# Antibody Fv mutations at a Halovenus helix-turn-helix site

The site on this HTH domain-containing protein from Halovenus poses a mixed chemical problem. A short glycine-containing turn links an acidic helix end to a basic helix, so a binder must accommodate both charges, exposed backbone and scattered hydrophobic side chains.

Target: MSEHGRETTYGLEDVTAVFEAREDYAEPLTATEVADELGCSRRTALNKLHDLESETDLTSKTVGARSRVWWIPVHV

Starting antibody Fv: VH: QVQLQESGPGLVAPSQSLSITCTVSGFSLTSHIVNWVRQPPGKGLEWLGMISPSGITIYNSALKSRLSISKDNSKSQVFLKMNSLHTDDTARYYCARQDDLRFDYWGQGTTVTVSS VL: DIVLTQSPASLSASVGETVTITCRASGNVNKNLAWYQQKQGKSPQLLVYYASNLADGVPSRFSGSGSGTQYSLKINSLQPDDFGSYYCQHLDDPPYTFGGGTKLEIK

The predicted pose of the binder on its target:
């Protein structure tokens, strides 16, 4: 778990696992990339990403006109 | 042509472990999720779990403590292992490819009987 | 976990009739719902995805509909080849559970 240390909301462990399966945990992913890994809709992935961001150190930003990416920050 | 084929032991004793192999062709295990589904005789379909392109697994919560799904991408094989078998685990076991929000290709299934 | 309740559990109908099978979800599945047909002794086959899209090769006498928690599969002009079991499945959020099935028998 991140520096926040608390259990994530039900079902959010799988989202964290998507990021932790990358060679680089800080690799930015779109909601579509997360959805493809979980087998869910983009809408479901987006909702989970927002929930995980609110509960952990998962970080996001908008890139380009309409894309958002998320990542787990590297911390020291 | 996408194909999936399950291969399993047929008959297994209670308390032993079940191992089933799903061999796929016509697609890469790095591009699609593969799901496992079982069907006891005369009963409905039960989702068991899945393995993602990057190797993430999600399991049916009632069975999670006994299930393990893994794969070998280079051999195009997905593996299901179930420990501590009960006679209630008697079923036809399927693997299915997931494309977007649908299971579009299914194997023909393999029957596993758990009996003394 | 989302529970899918299918109705009826079994159904007998004559060739040429129109039948409707329903699937109720315990929570909103946002049209992420598929229907499968399983003939005796065979693997399930996809009929409908995203609630209403027909899979390739499925006759137009099949149609799916619904939103939220309520979904239906309709079979117009029932043919002898249509008998078997029908299952709904949601793919909204894992676990990807199935309905209990509807057995359709042709009189």
């Amino acid at each position: 778990m991140s520096e926040h240390g608390r259990e994530t909301t039900y079902g959010l462990e799988d989202v964290t696992a998507v990021f932790e399966a990358r060679e680089d945990y800080a690799e930015p992913l779109t909601a579509t990339e997360v959805a493809d890994e979980l087998g869910c809709s983009r809408r479901t992935a987006l909702n989970k990403l927002h929930d995980l961001e609110s509960e952990t150190d998962l970080t996001s930003k908008t890139v380009g006109a309409r894309s958002r990416v998320w990542w787990i920050p590297v911390h020291v | 042509q996408v194909q999936l084929q399950e291969s399993g032991p047929g008959l297994v004793a209670p308390s032993q472990s079940l191992s089933i192999t799903c061999t796929v062709s016509g697609f890469s295990l790095t591009s699609h999720i593969v799901n496992w589904v079982r069907q006891p005789p005369g009963k409905g379909l039960e989702w068991l779990g899945m393995i993602s392109p990057s190797g993430i697994t999600i399991y049916n919560s009632a069975l999670k403590s006994r299930l393990s799904i893994s794969k070998d991408n280079s051999k195009s094989q997905v593996f299901l292992k179930m420990n501590s078998l009960h006679t209630d685990d008697t079923a036809r076991y399927y693997c299915a490819r997931q494309d977007d929000l649908r299971f579009d290709y299914w194997g023909q299934g393999t029957t596993v009987t758990v009996s003394s | 976990d989302i529970v899918l309740t299918q109705s009826p559990a079994s159904l007998s109908a004559s060739v040429g009739e129109t039948v409707t099978i329903t699937c109720r979800a315990s929570g909103n599945v946002n049209k992420n719902l598929a229907w499968y047909q399983q003939k005796q002794g065979k693997s399930p086959q996809l009929l409908v995805y995203y609630a209403s899209n027909l899979a390739d090769g499925v006759p137009s006498r099949f149609s799916g509909s619904g939103s939220g928690t309520q979904y239906s599969l309709k079979i117009n002009s029932l043919q002898p080849d249509d008998f078997g079991s029908y299952y709904c499945q949601h793919l909204d959020d894992p676990p990807y559970t199935f309905g209990g099935g509807t057995k359709l028998e042709i009189k």

All structures and effects are computed rather than measured, each effect resting on an assessment of the predicted interface. H: and L: mark the binder's heavy and light chains, and unprefixed residues belong to the target. Numbering is sequential along each chain. Each design modifies, and is compared with, the best so far, called the incumbent.

Initially, CDR-H2 meets the helical residues D14, A17, V18, E37 and L38. CDR-H3 and L:Y96 cover the G39–S41 turn, while other light-chain residues reach R43, T44 and K48.

(1) H:Q98R + L:D92E is a predicted upgrade to binding. In CDR-H3, the arginine rests against G39, whereas glutamine hydrogen-bonds to its backbone. In CDR-L3, L:E92 replaces a backbone hydrogen bond to T44 with bonds to both S41 and T44, plausibly helped by its longer reach. Nearby, H:I58 moves from D14 to T9 and Y10, and L:D93 bonds to Y10. Neither mutation can be credited alone, and both are carried forward.

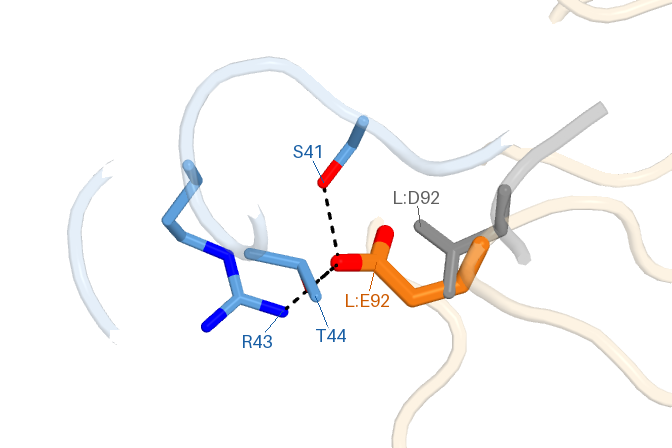
L:D92E beside S41, R43 and T44, with the old side chain gray, the new one orange and target residues blue. Throughout, dashed lines are the polar contacts of just the one model drawn; some don't hold up in repeat predictions, and the text doesn't count them.

(2) With H:I58R, predicted affinity stays about where it is. This CDR-H2 position trades packing against T9 and Y10 for a salt bridge to D14 and a hydrogen bond to the L38 backbone. Those gains may be offset by the like charge of nearby K48 and the loss of CDR-L3 contacts with Y10. The incumbent stands.

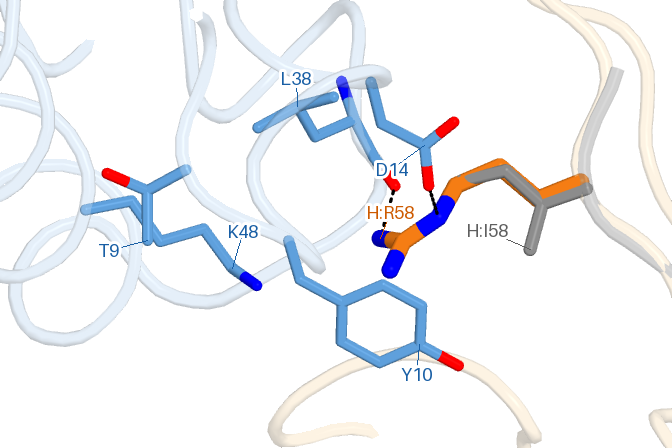
H:I58R with T9, Y10, D14, L38 and K48.

(3) In the L:N30Y variant, modeled recognition of the target is better. The CDR-L1 asparagine only grazes R43 in the incumbent, whereas tyrosine packs against it. An aromatic ring offers a broad surface to an arginine side chain, which probably explains the gain. This design becomes the incumbent.

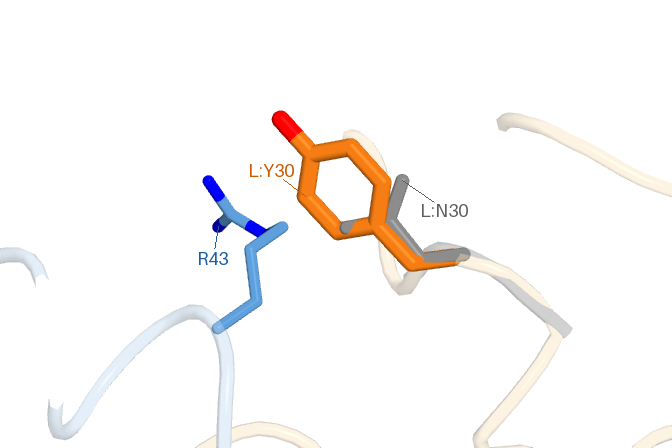
L:N30Y with R43.

(4) Against the target, H:I56Y + L:Y96W makes for a far worse predicted binder. In the incumbent, H:I56 lies against A17 and V18, and L:Y96 hydrogen-bonds to the G39 backbone. Larger rings may crowd these sites, but the variant cannot be placed reliably, so its contacts offer no explanation. Neither mutation is kept.

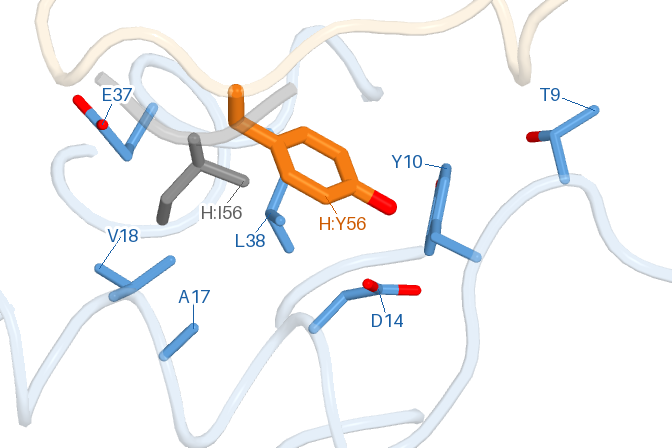
H:I56Y with T9, Y10, D14, A17, V18, E37 and L38.

(5) Modeled together, H:R98W + L:P95M appears to enhance binding. Tryptophan gives up arginine's hydrogen bond to the C40 backbone but covers D36 as well as G39, and H:L101 gains contact with C40. L:M95 touches T9, as proline does. A flat indole may suit the exposed surface around a glycine, although the two effects are not separated. Both mutations enter the incumbent.

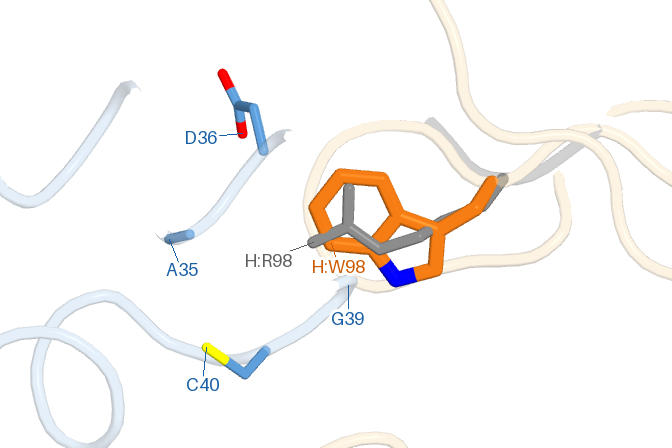
H:R98W with A35, D36, G39 and C40.

(6) For H:S52Y + L:Y30D, the computed call is far worse. The small CDR-H2 serine hydrogen-bonds to E37, whereas tyrosine engages L38 and the binder shifts, losing other contacts with T9, E37 and L38. L:D30 hardly reaches R43 despite its complementary charge. Either loss could matter, and the pair is dropped.

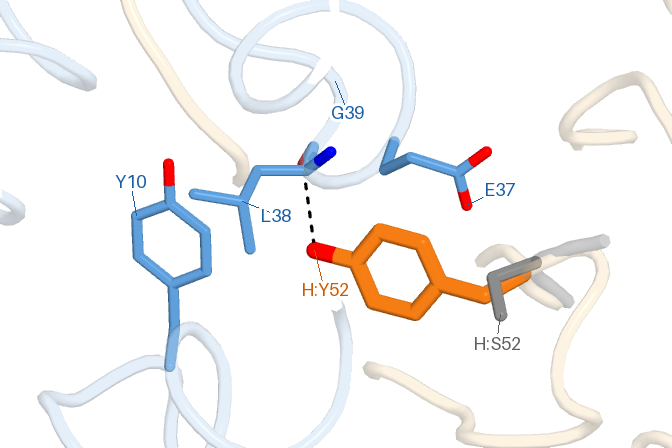
H:S52Y with Y10, E37, L38 and G39, the old binder laid onto the new pose.

(7) H:S54R + H:W98Q is a large predicted downgrade to binding. H:R54 keeps its backbone hydrogen bond to E37 but loses the one made by the serine hydroxyl, and brings positive charge close to R22. H:Q98 only brushes G39, giving up the indole's packing against D36 and G39. Both changes are plausible liabilities, and neither is retained.

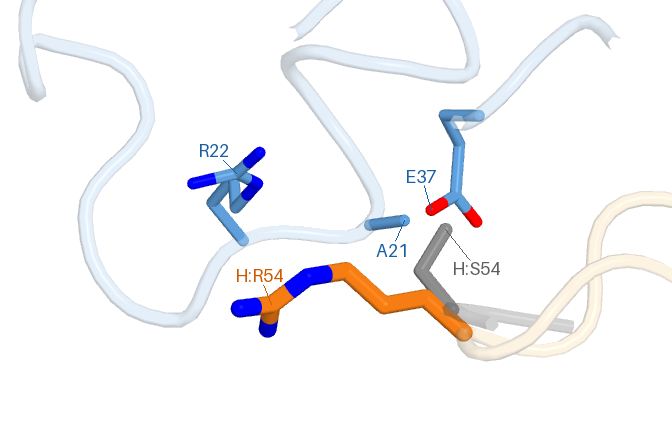
H:S54R with A21, R22 and E37.

(8) With H:W98Q alone, predicted affinity falls sharply. Packing against D36 and G39 dwindles to a marginal contact with G39, the binder shifts, and L:D93 loses its hold on Y10, C40 and T44. This isolates the value of tryptophan over glutamine and suggests that the ring also helps position the light chain. H:W98 stays.

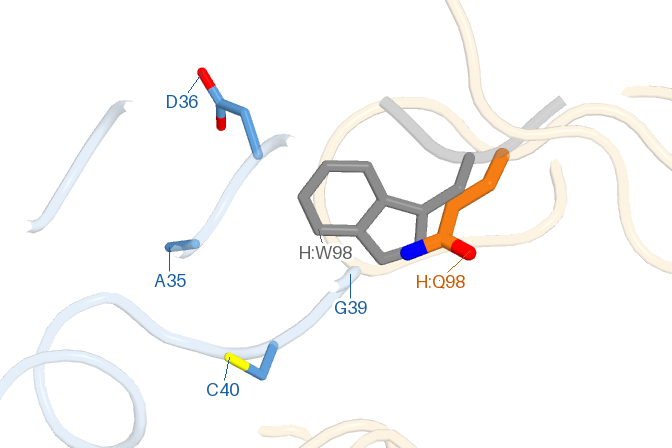
H:W98Q with A35, D36, G39 and C40.

(9) In the H:S52N + L:D93N variant, modeled recognition is much poorer. H:N52 still hydrogen-bonds to E37, but neighboring H:S54 loses its backbone bond to that residue. L:N93 loses the bond to Y10 and loosens from C40 and T44. Even modest polar replacements seem able to upset the local geometry, though their shares are unknown. The incumbent is unchanged.

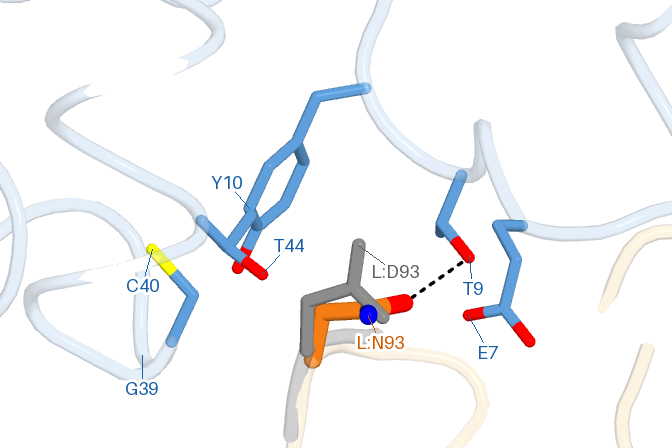
L:D93N with E7, T9, Y10, G39, C40 and T44.

(10) L:D93M + L:P94M makes for a far worse predicted binder. Both original residues contact Y10, and neither methionine does: L:M93 merely skims T44, while L:M94 settles against L38 and C40. Heavy-chain contacts with T9 and Y10 also disappear. The new hydrophobic packing apparently cannot compensate for releasing this target loop, and the pair is discarded.

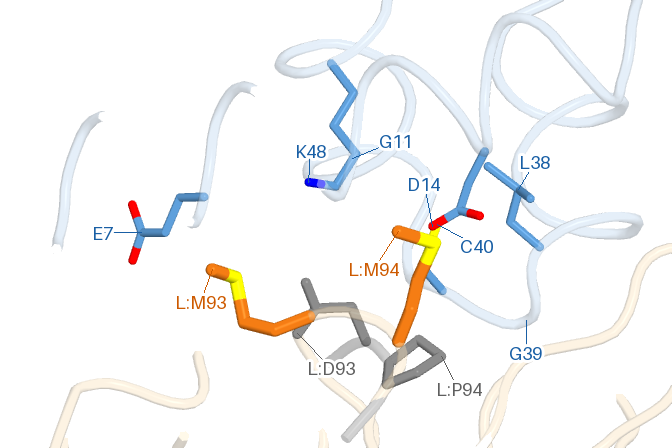
L:D93M + L:P94M with E7, G11, D14, L38, G39, C40 and K48.

(11) As modeled, L:P94I + L:Y96R appears to impair binding severely. L:I94 leaves Y10 for G11 and K48, while L:R96 keeps a hydrogen bond to the G39 backbone and adds one to that of L38. Further hydrogen bonds form elsewhere, but heavy-chain packing against T9 and E37 is reduced, which may outweigh them. The incumbent remains.

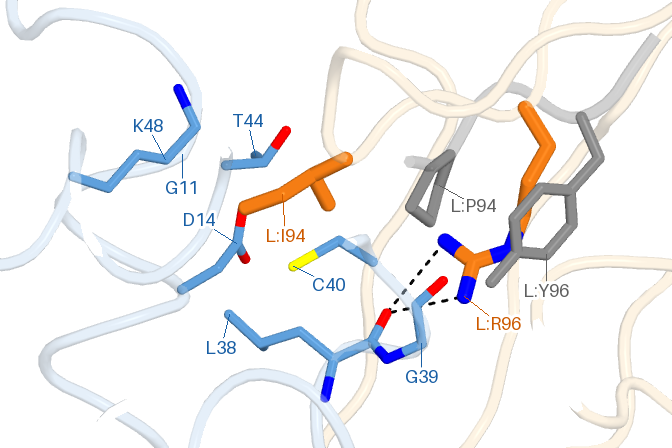
L:P94I + L:Y96R with G11, D14, L38, G39, C40, T44 and K48.

(12) For H:W98G + H:L101R, the computed call is far worse. Tryptophan and leucine together cover D36 and the G39–S41 turn, whereas neither replacement holds a stable contact. H:D100 moves against C40 and S41 but seems a poor substitute for that nonpolar cover. Both mutations are set aside.

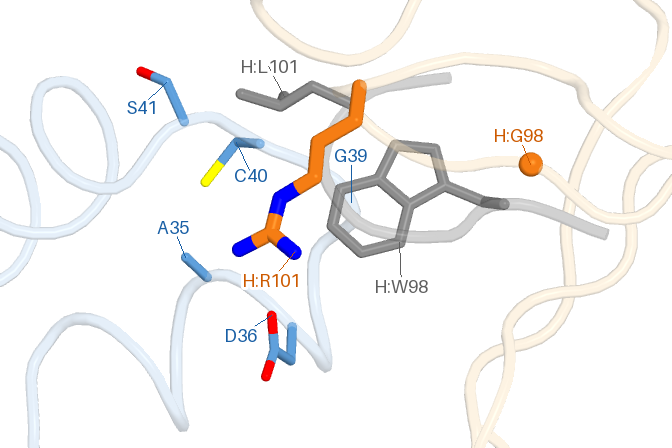
H:W98G + H:L101R with A35, D36, G39, C40 and S41.

(13) L:P94H is a predicted downgrade to binding. Proline lies against Y10, while histidine makes only glancing contact with G39. The L:D93 bond to Y10 is lost, as is the packing of H:W47 and H:I58 against T9. Proline probably both supplies a surface for Y10 and holds CDR-L3 in shape, and it is retained.

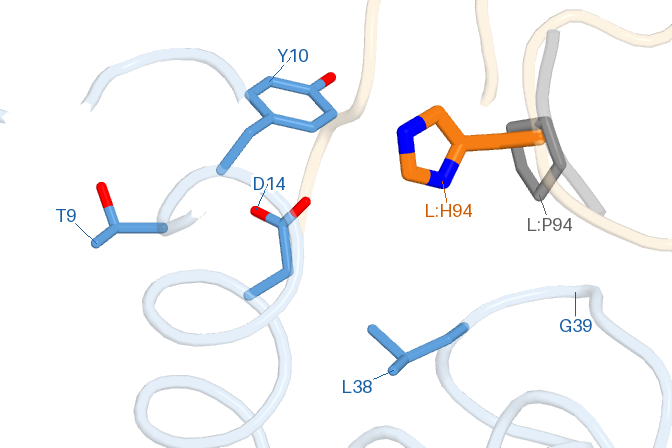
L:P94H with T9, Y10, D14, L38 and G39.

(14) With H:L101I, predicted affinity falls steeply. Leucine fits against C40 and S41, but its isomer yields no dependable model of the complex. Branching nearer the backbone might disturb CDR-H3, although no contacts are available to confirm this. Leucine stays.

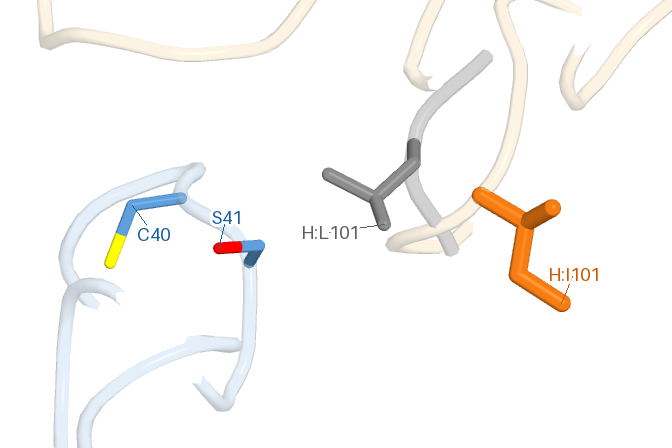
H:L101I with C40 and S41, the variant laid onto the incumbent's pose.

(15) In the L:Y96F variant, modeled recognition is poorer. The ring still rests against G39, but without the hydroxyl it cannot hydrogen-bond to that residue's backbone. No other contact changes, so this bond is the likely cause. The incumbent keeps tyrosine.

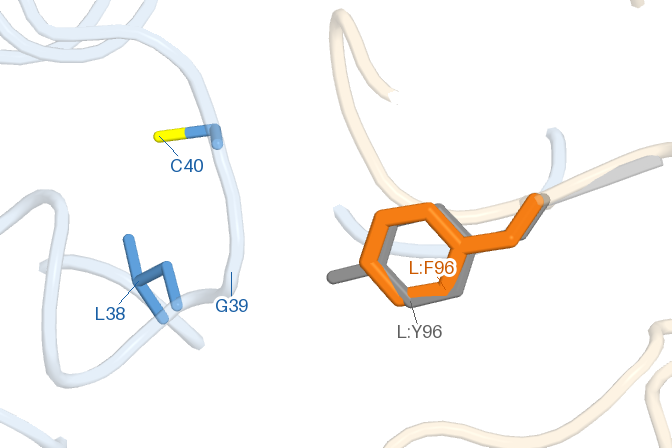
L:Y96F with L38, G39 and C40.

(16) L:Y30I + L:Y96W makes for a much worse predicted binder. L:I30 gives up R43 and scarcely reaches T44. L:W96 preserves both packing and hydrogen bonding at G39, yet heavy-chain contacts with T9 and Y10 are lost. The missing ring at R43 or the extra bulk at the turn could be responsible. Neither mutation is adopted.

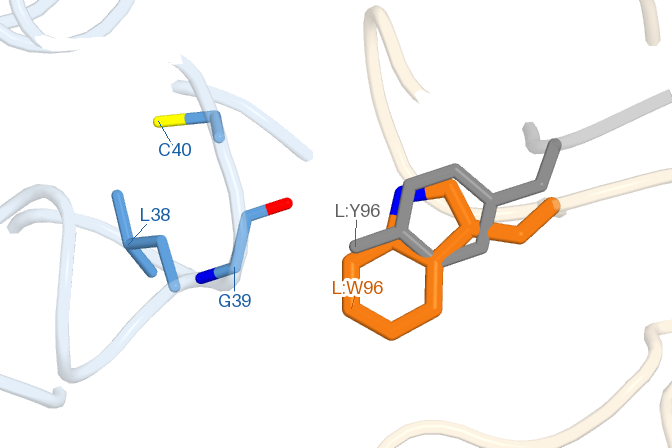
L:Y96W with L38, G39 and C40.

(17) In the model, H:I33M + H:L101F appears to impair binding greatly. The CDR-H1 residue remains peripheral, and H:F101 contacts C40 and S41 as leucine does. Elsewhere, H:P53 loses E37 and H:W98 loses D36. Added bulk may displace these neighbors, but the contacts only partly explain so large an effect. The incumbent holds.

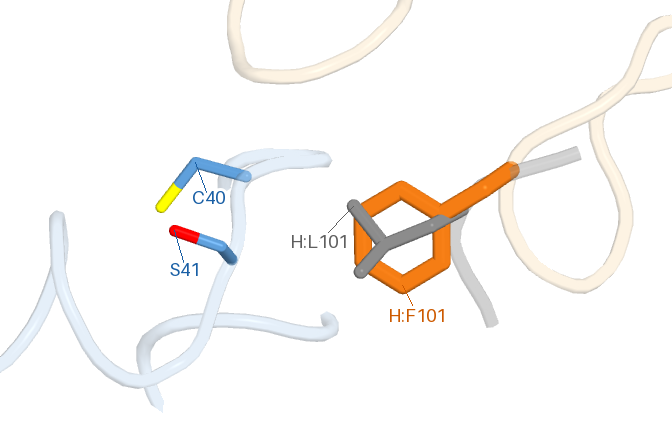
H:L101F with C40 and S41.

(18) For H:W98S + L:E92Y, the computed call is far worse. The pair removes the indole over D36 and G39, along with a glutamate that hydrogen-bonds to S41 and T44 and forms a salt bridge with R43. The variant has no trustworthy predicted placement, so the cause remains uncertain. It is not carried forward.

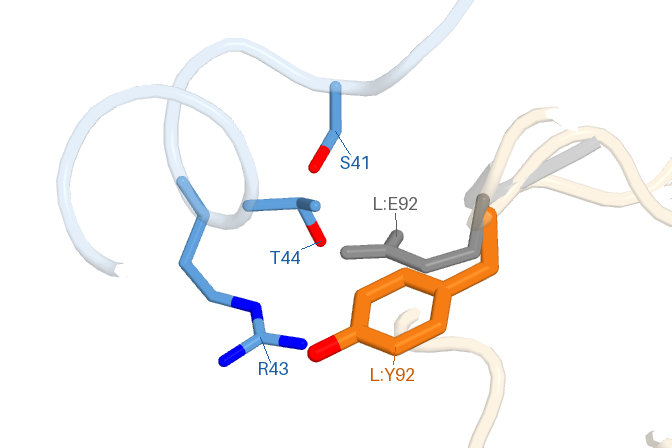
L:E92Y with S41, R43 and T44, the variant laid onto the incumbent's pose.

The best overall is design 5, which differs from the start by H:Q98W + L:N30Y + L:D92E + L:P95M. Its interface is modeled with confidence, and its predicted binding is far better than that of the starting Fv.

Final sequence: VH: QVQLQESGPGLVAPSQSLSITCTVSGFSLTSHIVNWVRQPPGKGLEWLGMISPSGITIYNSALKSRLSISKDNSKSQVFLKMNSLHTDDTARYYCARWDDLRFDYWGQGTTVTVSS VL: DIVLTQSPASLSASVGETVTITCRASGNVYKNLAWYQQKQGKSPQLLVYYASNLADGVPSRFSGSGSGTQYSLKINSLQPDDFGSYYCQHLEDPMYTFGGGTKLEIK

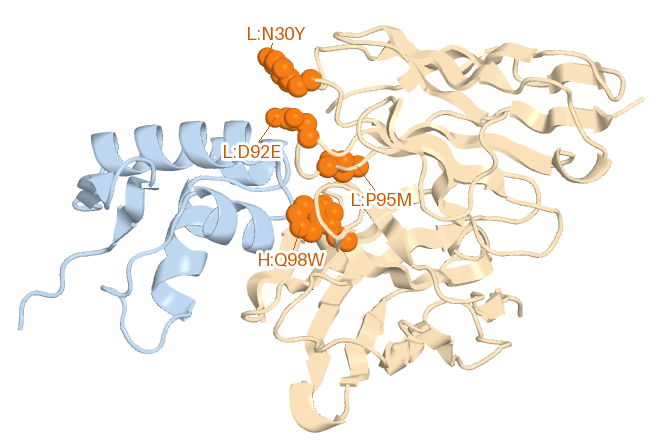
The final complex, with the target pale blue, the binder pale orange and side chains that differ from the start as orange spheres.

The predictions favor a closely fitted cover over the G39–S41 turn: a broad aromatic at H:W98, leucine's particular shape at H:L101, and a ring with a backbone-binding hydroxyl at L:Y96. On the basic helix they favor aromatic packing from L:Y30 against R43. Paired mutations give less direct support to an acidic L:E92 reaching S41, R43 and T44, and to the small hydroxyl side chains of H:S52 and H:S54 at E37. L:D93 and L:P94 appear to secure Y10, beside the nonpolar contacts of H:W47, H:I58 and L:M95 with T9.

The predictions disfavor shrinking H:W98, reshaping H:L101, replacing L:P94 or removing the L:Y96 hydroxyl. They also caution against releasing the T9–Y10 loop in exchange for new salt bridges or hydrogen bonds, a trade that brings no computed gain here.